Interviewer: What is the target, and where does the binder sit?

Designer: The target is a MORN repeat variant from Pseudomonadota, possibly just one domain of it. An 88-residue helical minibinder lies across its strands and adjoining loops. All structures and outcomes here come from a structural model and remain unverified by measurement.

Interviewer: The target sequence is: MQGKTRYANGQPVFRQEDELLTYYFKTGLKKAQGRSVAGVMQGEWLFWRETGELWQIGHFRDGVKHGDWLRLARDGSVEKRETFAEGKAVRGAAP

The starting binder is: MRLSRRQRRVVRRFIRRVRRLIRLARQVEREYGDVEDDEFLDLMEEAMAQLPPAEQAELAGVSILYYMQRENAEAYLNELQESLRRSQ

Predicted structure:
Amino acid sequence: MQGKTRYANGQPVFRQEDELLTYYFKTGLKKAQGRSVAGVMQGEWLFWRETGELWQIGHFRDGVKHGDWLRLARDGSVEKRETFAEGKAVRGAAP
Amino acid sequence: MRLSRRQRRVVRRFIRRVRRLIRLARQVEREYGDVEDDEFLDLMEEAMAQLPPAEQAELAGVSILYYMQRENAEAYLNELQESLRRSQ
């Protein structure tokens, strides 16, 4: 794998321990984290803004969006909620 | 490293999605030029939102790859293809 594994400042771009794959910002803060099996995203994934607050929570199945997906505003309030079944958005309840 | 028959099918489908995402990314770059990573992700999401739902579904898992490692997407694709070849 891959061209860059570290930023210019030496901070790792990503790290994988077993199936847990973590991506980082140049600051060392977590950027994204979840399960990756044979390079393919599975299960729950978390995404953070560079300032450290949670940005999105979602699920994948075989690399396709699956289950609930939340997008959060910087103050933690829910901006958007979608539910996916086999990669297709399903009409969900309003916030 | 050996993959099961089912794992190889999953990886193969994922590779096709990554390839399509890279093509969309190149279109965005041609239209908007070289922009910052966070702006690029917004433009990618806007471009994906214009696609038919089936295509959006196929790209849903891989758009975040450009958030996570934009400059490494092609290298990542190459590694997946090499891994698949070694497992056969």
């Amino acid at each position: 794998m891959q061209g860059k594994t570290r930023y210019a400042n030496g901070q790792p771009v990503f790290r994988q321990e077993d199936e847990l794959l973590t991506y980082y910002f140049k600051t060392g803060l977590k950027k994204a984290q979840g399960r990756s099996v044979a390079g393919v995203m599975q299960g729950e994934w978390l995404f953070w803004r560079e300032t450290g607050e949670l940005w999105q929570i979602g699920h994948f199945r075989d690399g396709v969006k699956h289950g609930d997906w939340l997008r959060l505003a910087r103050d933690g309030s829910v901006e958007k909620r979608e539910t996916f079944a086999e990669g297709k958005a399903v009409r969900g309840a309003a916030p | 490293m050996r993959l099961s028959r089912r794992q190889r099918r999953v990886v193969r489908r994922f590779i096709r999605r990554v390839r399509r995402l890279i093509r969309l990314a190149r279109q965005v770059e041609r239209e908007y030029g070289d922009v910052e990573d966070d702006e690029f992700l917004d433009l990618m999401e806007e471009a994906m939102a214009q696609l038919p739902p089936a295509e959006q579904a196929e790209l849903a898992g891989v758009s975040i790859l450009y958030y996570m490692q934009r400059e490494n997407a092609e290298a990542y694709l190459n590694e997946l293809q090499e891994s698949l070849r070694r497992s056969q």

Evaluate the effect on affinity of the binder edits A57→S, Y67→F and M68→V.

Designer: No discernible effect is predicted, so the starting design stays. In helix 4, F67 lacks the hydroxyl that bonds to target W48's backbone, but still rests on target F25, K31 and W55. In the next loop, V68 trades target A32 and W45 for F47, while S57 in helix 3 settles against target K88. Other hydrophobic side chains seem tolerable on this patch.

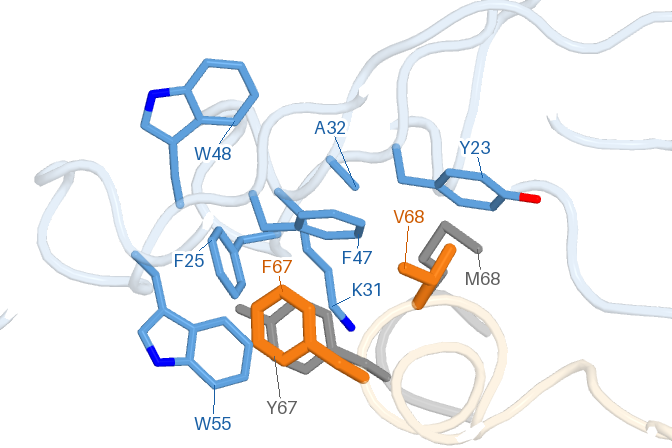
Y67→F and M68→V, with old side chains gray, new ones orange, and target residues, including Y23, F47 and W55, blue. The close-ups each come from a single predicted structure, whose polar contacts are dashed; the discussion ignores those that don't recur across predictions.

Interviewer: Any binding penalty from V10→H, N72→T and A75→L?

Designer: Yes, a predicted penalty. Originally, V10 in helix 1 touches target D62, while in helix 5, N72 bonds to target K4's backbone and A75 meets target Q2. The variant cannot be placed reliably, so there are no new contacts to explain the loss.

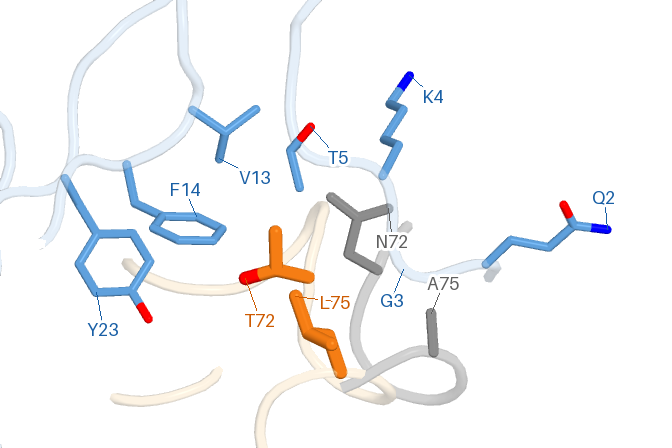
N72→T and A75→L beside target Q2, K4 and V13.

Interviewer: Would E45→Y with N72→Q likely compromise the binder's hold?

Designer: Yes, the predicted hold weakens, and the binder's placement becomes uncertain. Tyrosine cannot keep the salt bridge from E45, in helix 2, to target R71, and the longer glutamine may disturb the bond to target K4. Either edit could be responsible.

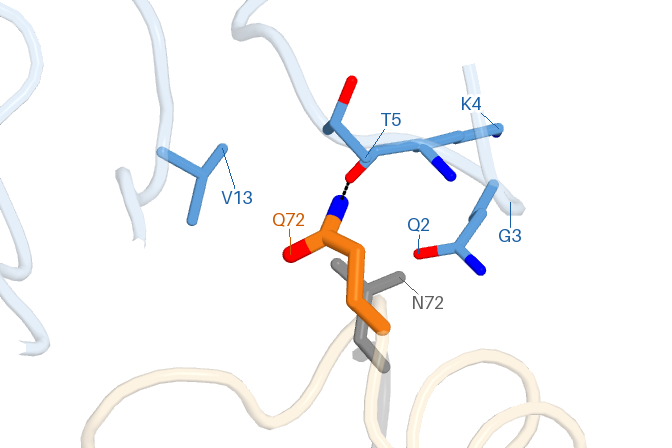
N72→Q near target G3, K4 and V13.

Interviewer: Choose one label for N72→D with Y76→L: beneficial, detrimental or neutral.

Designer: Detrimental, by a large predicted margin, with no dependable pose. Y76 in helix 5 lies against target M1 and hydrogen-bonds to target G39's backbone, which a leucine side chain cannot do. Aspartate also removes the hydrogen-bond donor of binder N72.

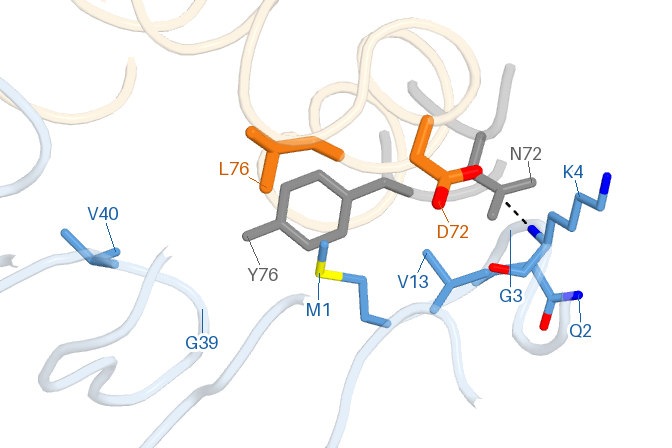
N72→D and Y76→L with target M1, K4 and G39.

Interviewer: Do F14→K, R17→E and A60→D make this binder stickier?

Designer: No, far less sticky in the model, which finds no convincing arrangement. In helix 1, F14 originally covers target V40, M41 and G63, and R17 leans on target V64. A60 in helix 3 only grazes target K65. Charge against that largely nonpolar patch may be costly, but no edit is isolated.

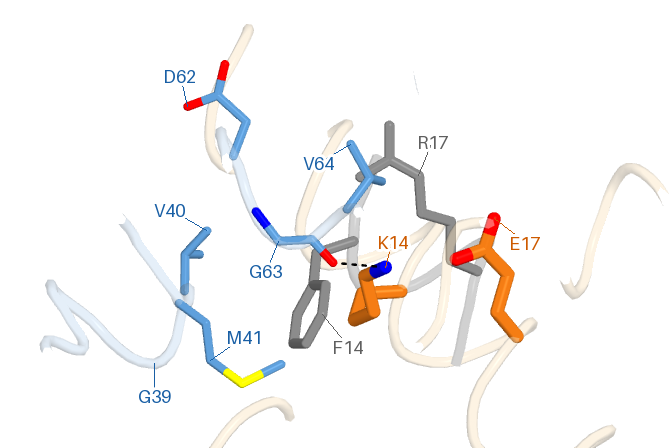
F14→K and R17→E near target V40, M41 and V64.

Interviewer: I'm deciding whether to order the variant with V10→S and M68→R. Does it bind better or worse than the best design so far?

Designer: Worse; predicted binding drops sharply, and the starting design stays. M68 nestles among target Y23, A32, M41 and W45, where arginine's charge is probably hard to bury. Serine also offers target D62 less surface than valine. Without a trustworthy pose, both explanations are inferences.

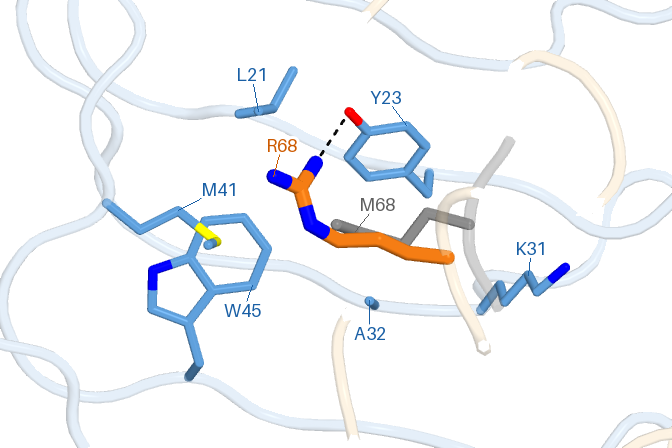
M68→R among target Y23, A32, M41 and W45.

Interviewer: Evaluate the effect of F14→Q, L41→E, N72→Q and E74→Y on affinity.

Designer: Predicted affinity increases, and this becomes the best design so far. The binder shifts position. In helix 2, E41 keeps leucine's contact with target W55 and adds a hydrogen bond to target Q56 and a salt bridge to target R71. Q14 gives up target V40 and M41 but bonds to target G63's backbone. Q72 moves from target K4 to Y7 and V13, while position 74 in helix 5 still has no steady partner.

Binder D38 also gains a salt bridge to target R49. Pairing acids with these arginines plausibly helps, though the four edits share the result.

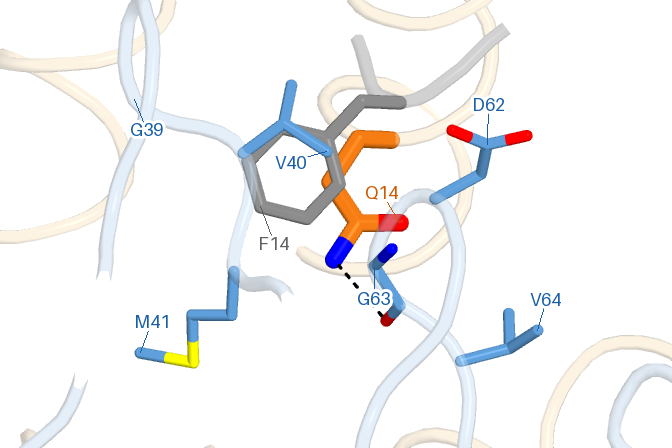
F14→Q beside target V40, M41 and G63.

Interviewer: On that new background, any binding penalty from D38→K, A57→L, I64→M and E82→K?

Designer: Yes, a large predicted penalty. D38 in helix 2 pairs with target R49 and R71; lysine loses both bridges and brings positive charge near that same R49. In helix 4, M64 keeps target F47, W55 and W69 but loses Q56, F60 and K65. L57 still meets target K88, and K82 merely brushes target Q2. Charge reversal and poorer packing are both plausible causes.

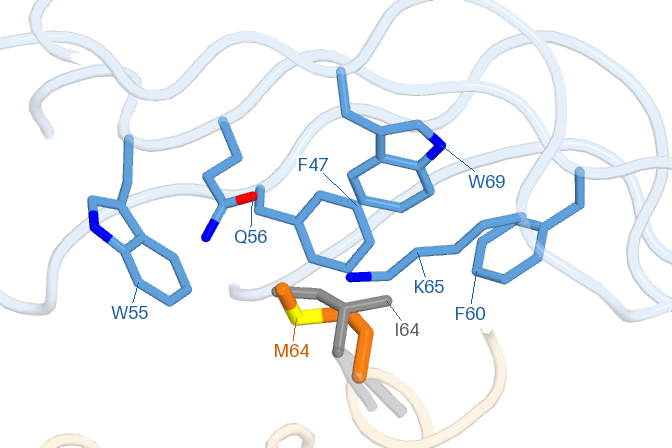
I64→M among target F47, W55, F60 and W69.

Interviewer: Would D37→I, I64→F and R70→Q likely compromise the hold?

Designer: Yes, severely, the model suggests. F64 touches target M41, F47 and F60 but leaves W55, Q56, K65 and W69, so the ring may fit less well than branched isoleucine. Neighbouring binder L65 loses target M41 and F60. I37 keeps aspartate's contact with target W55, and Q70 loses only a faint touch on target K31.

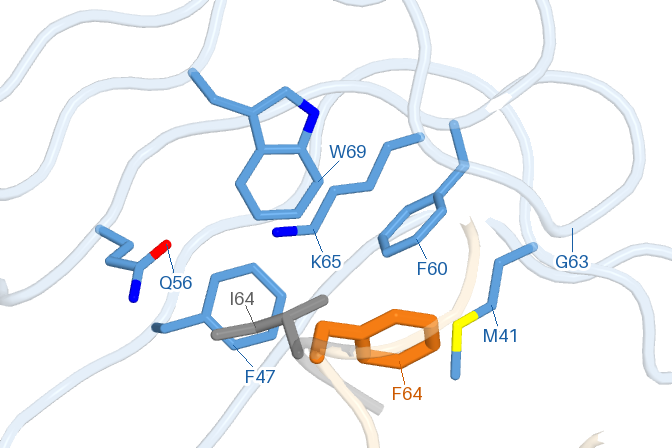
I64→F with target M41, F47, F60 and W69.

Interviewer: Choose one label for Y67→M, M68→F and Q72→N: beneficial, detrimental or neutral.

Designer: Neutral, as predicted, so the edits are not kept. M67 retains only target W55, but F68, leaving most of methionine's partners, takes over the backbone hydrogen bond to target K31. N72 leaves target V13 and bonds to target Y7 and K31. Gains and losses appear to cancel.

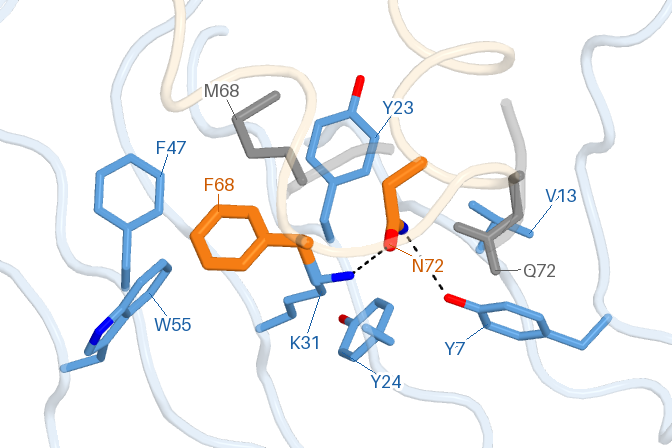
M68→F and Q72→N near target Y7, K31 and F47, with the old binder laid onto the new pose.

Interviewer: Do D42→H and Y67→T make the binder stickier?

Designer: No, it is predicted to be less sticky. In helix 2, H42 loses aspartate's salt bridges to target R71 and K80. T67 keeps target W55 and the backbone bond to target K31, but loses the bond to target W48. Earlier variants lose that bond without an overall cost, which casts some suspicion on the missing acid.

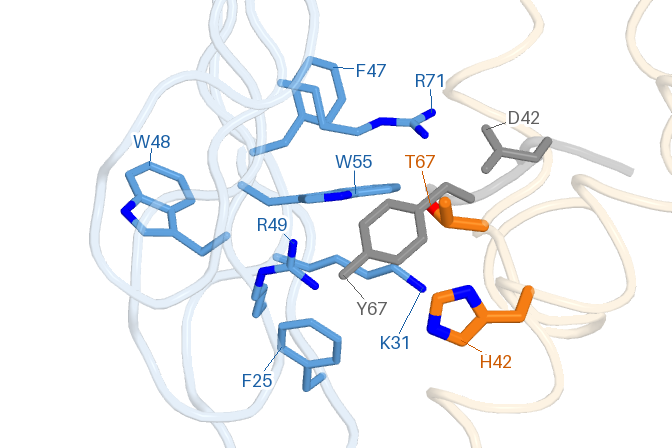
Y67→T and D42→H with target K31, W48, W55 and R71.

Interviewer: Suppose I order the variant with D37→E and E79→M. Does it bind better or worse than the best design so far?

Designer: Better; predicted binding improves, and both edits carry forward. In helix 2, E37 keeps target W55 and adds salt bridges to target R49 and R74, probably through its longer reach. In helix 5, E79 hardly meets target F14 and Q16, whereas M79 lies against target F14, L21 and G39, a nonpolar surface that should suit methionine.

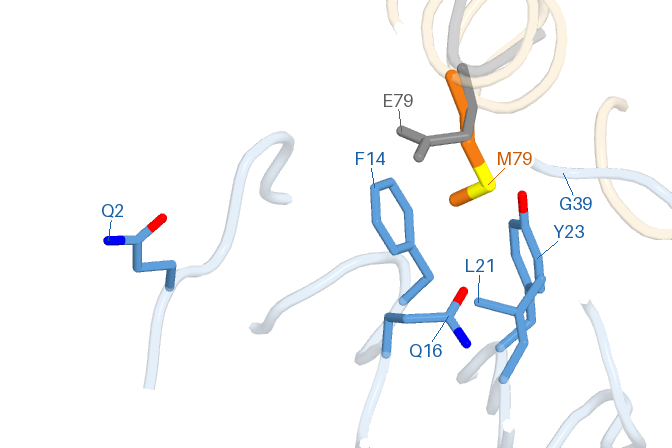
E79→M beside target F14, L21 and G39.

Interviewer: Evaluate the effect of adding V10→I, E45→Y and A60→E.

Designer: Computed affinity increases, giving a new best design so far. Where alanine makes only glancing contacts, E60 rests on target K88 and bonds to target A89's backbone. I10 keeps target V40 and D62. Y45 gives up a salt bridge to target K80, but replaces a likely repulsion from target E82 with a hydrogen bond.

E45→Y also appears in an earlier losing variant, where it removes a bridge to target R71. Here other binder acids serve that arginine, which may free position 45.

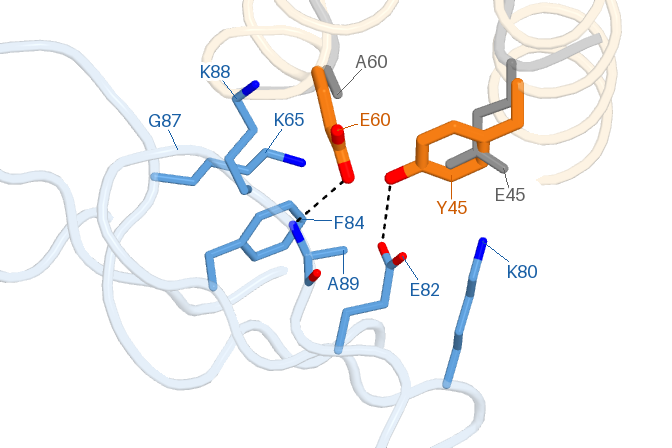
A60→E and E45→Y with target K80, E82, K88 and A89.

Interviewer: Any binding penalty from I10→W, E41→W and D42→E?

Designer: Yes, a heavy one is predicted, and no reliable pose emerges. W41 cannot reproduce glutamate's salt bridge to target R71, and W10 may crowd target V40 and D62. E42 keeps its charge, though its extra length could alter its own pairing with target R71.

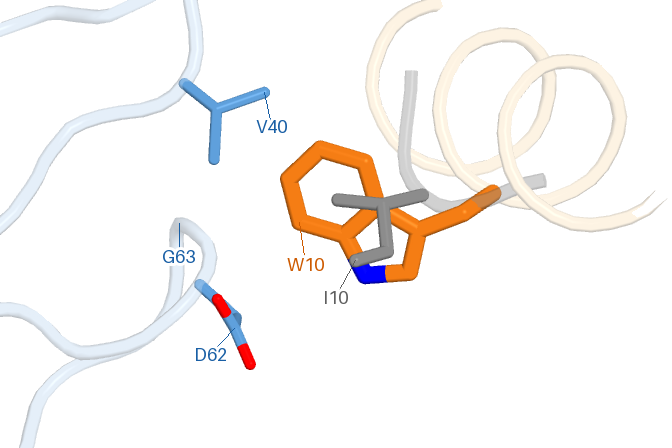
I10→W near target V40, D62 and G63, with the variant laid onto the earlier design's pose.

Interviewer: Would D42→G with Y74→E likely compromise the hold?

Designer: Yes, the modelled hold is far weaker. G42 loses the bridge to target R71, and binder E37 lets go of target R49 and W55, perhaps because glycine loosens helix 2. Y74 rests on target M1 in the best design so far, whereas E74 only skims target Q2 and G3.

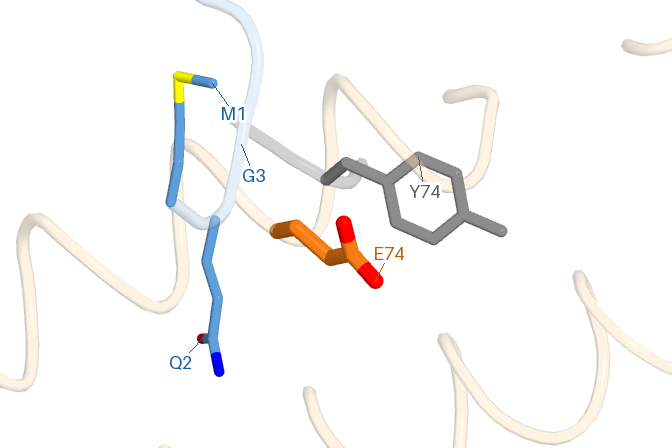
Y74→E beside target M1, Q2 and G3.

Interviewer: Choose one label for G61→S, Y66→M and E71→A: beneficial, detrimental or neutral.

Designer: Detrimental, and strongly so in the prediction. G61, in the loop before helix 4, makes backbone-to-backbone hydrogen bonds with target K65 and G87. S61 instead engages target G63 and V64, the binder shifts, and its E37 loses target R49. Glycine may permit a turn that serine disfavors. M66 loses a slight touch on target W55, and A71 swaps a marginal contact with target Y7 for target M1.

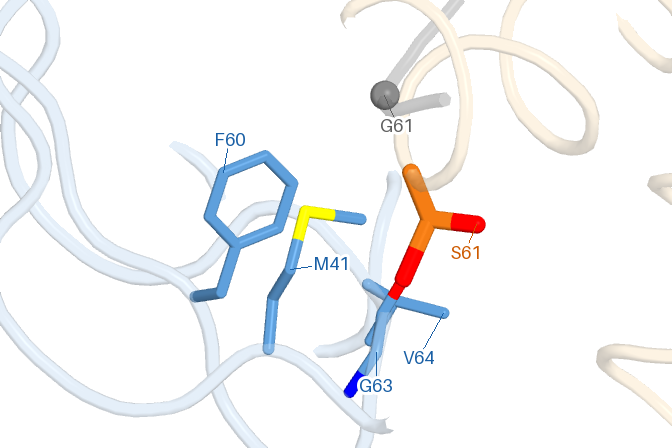
G61→S near target G63 and V64, with the old binder laid onto the new pose.

Interviewer: Which design is best overall?

Designer: The one carrying V10→I, F14→Q, D37→E, L41→E, E45→Y, A60→E, N72→Q, E74→Y and E79→M. It is predicted to bind far better than the start, with a confidently modelled interface.

Its sequence is: MRLSRRQRRIVRRQIRRVRRLIRLARQVEREYGDVEEDEFEDLMYEAMAQLPPAEQAELEGVSILYYMQREQAYAYLNMLQESLRRSQ

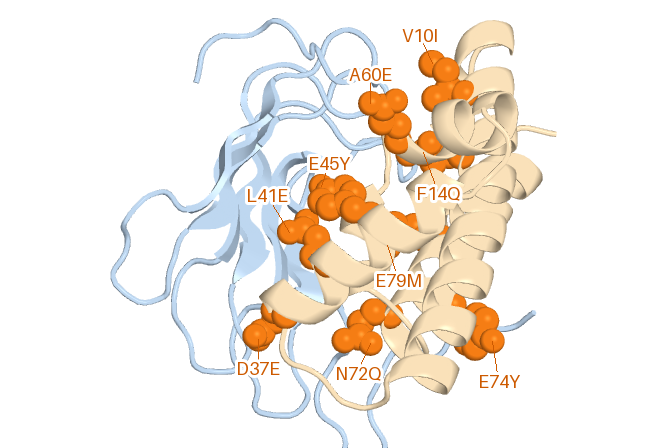
The final complex, with the target pale blue, the binder pale orange, and side chains that differ from the start as orange spheres.

Interviewer: What does this target want from a binder?

Designer: The edits come in groups, so individual preferences are inferred. The predictions favor acids at binder positions 37, 38, 41 and 42, facing target R49, R71 and R74. They favor a hydrophobic centre, with binder I64 against target F47, W55 and W69, supported by binder L65, Y67 and M68. The last two tolerate some nonpolar substitutions.

Around that centre, they favor glycine at binder position 61 for backbone pairing, hydrogen-bonding side chains at 14, 45, 60, 72 and 76, a modest aliphatic residue at 10, and methionine at 79. They argue against removing or reversing the four acids, charging positions 14 or 68, reshaping I64, replacing G61, or putting tryptophan at 10 or 41.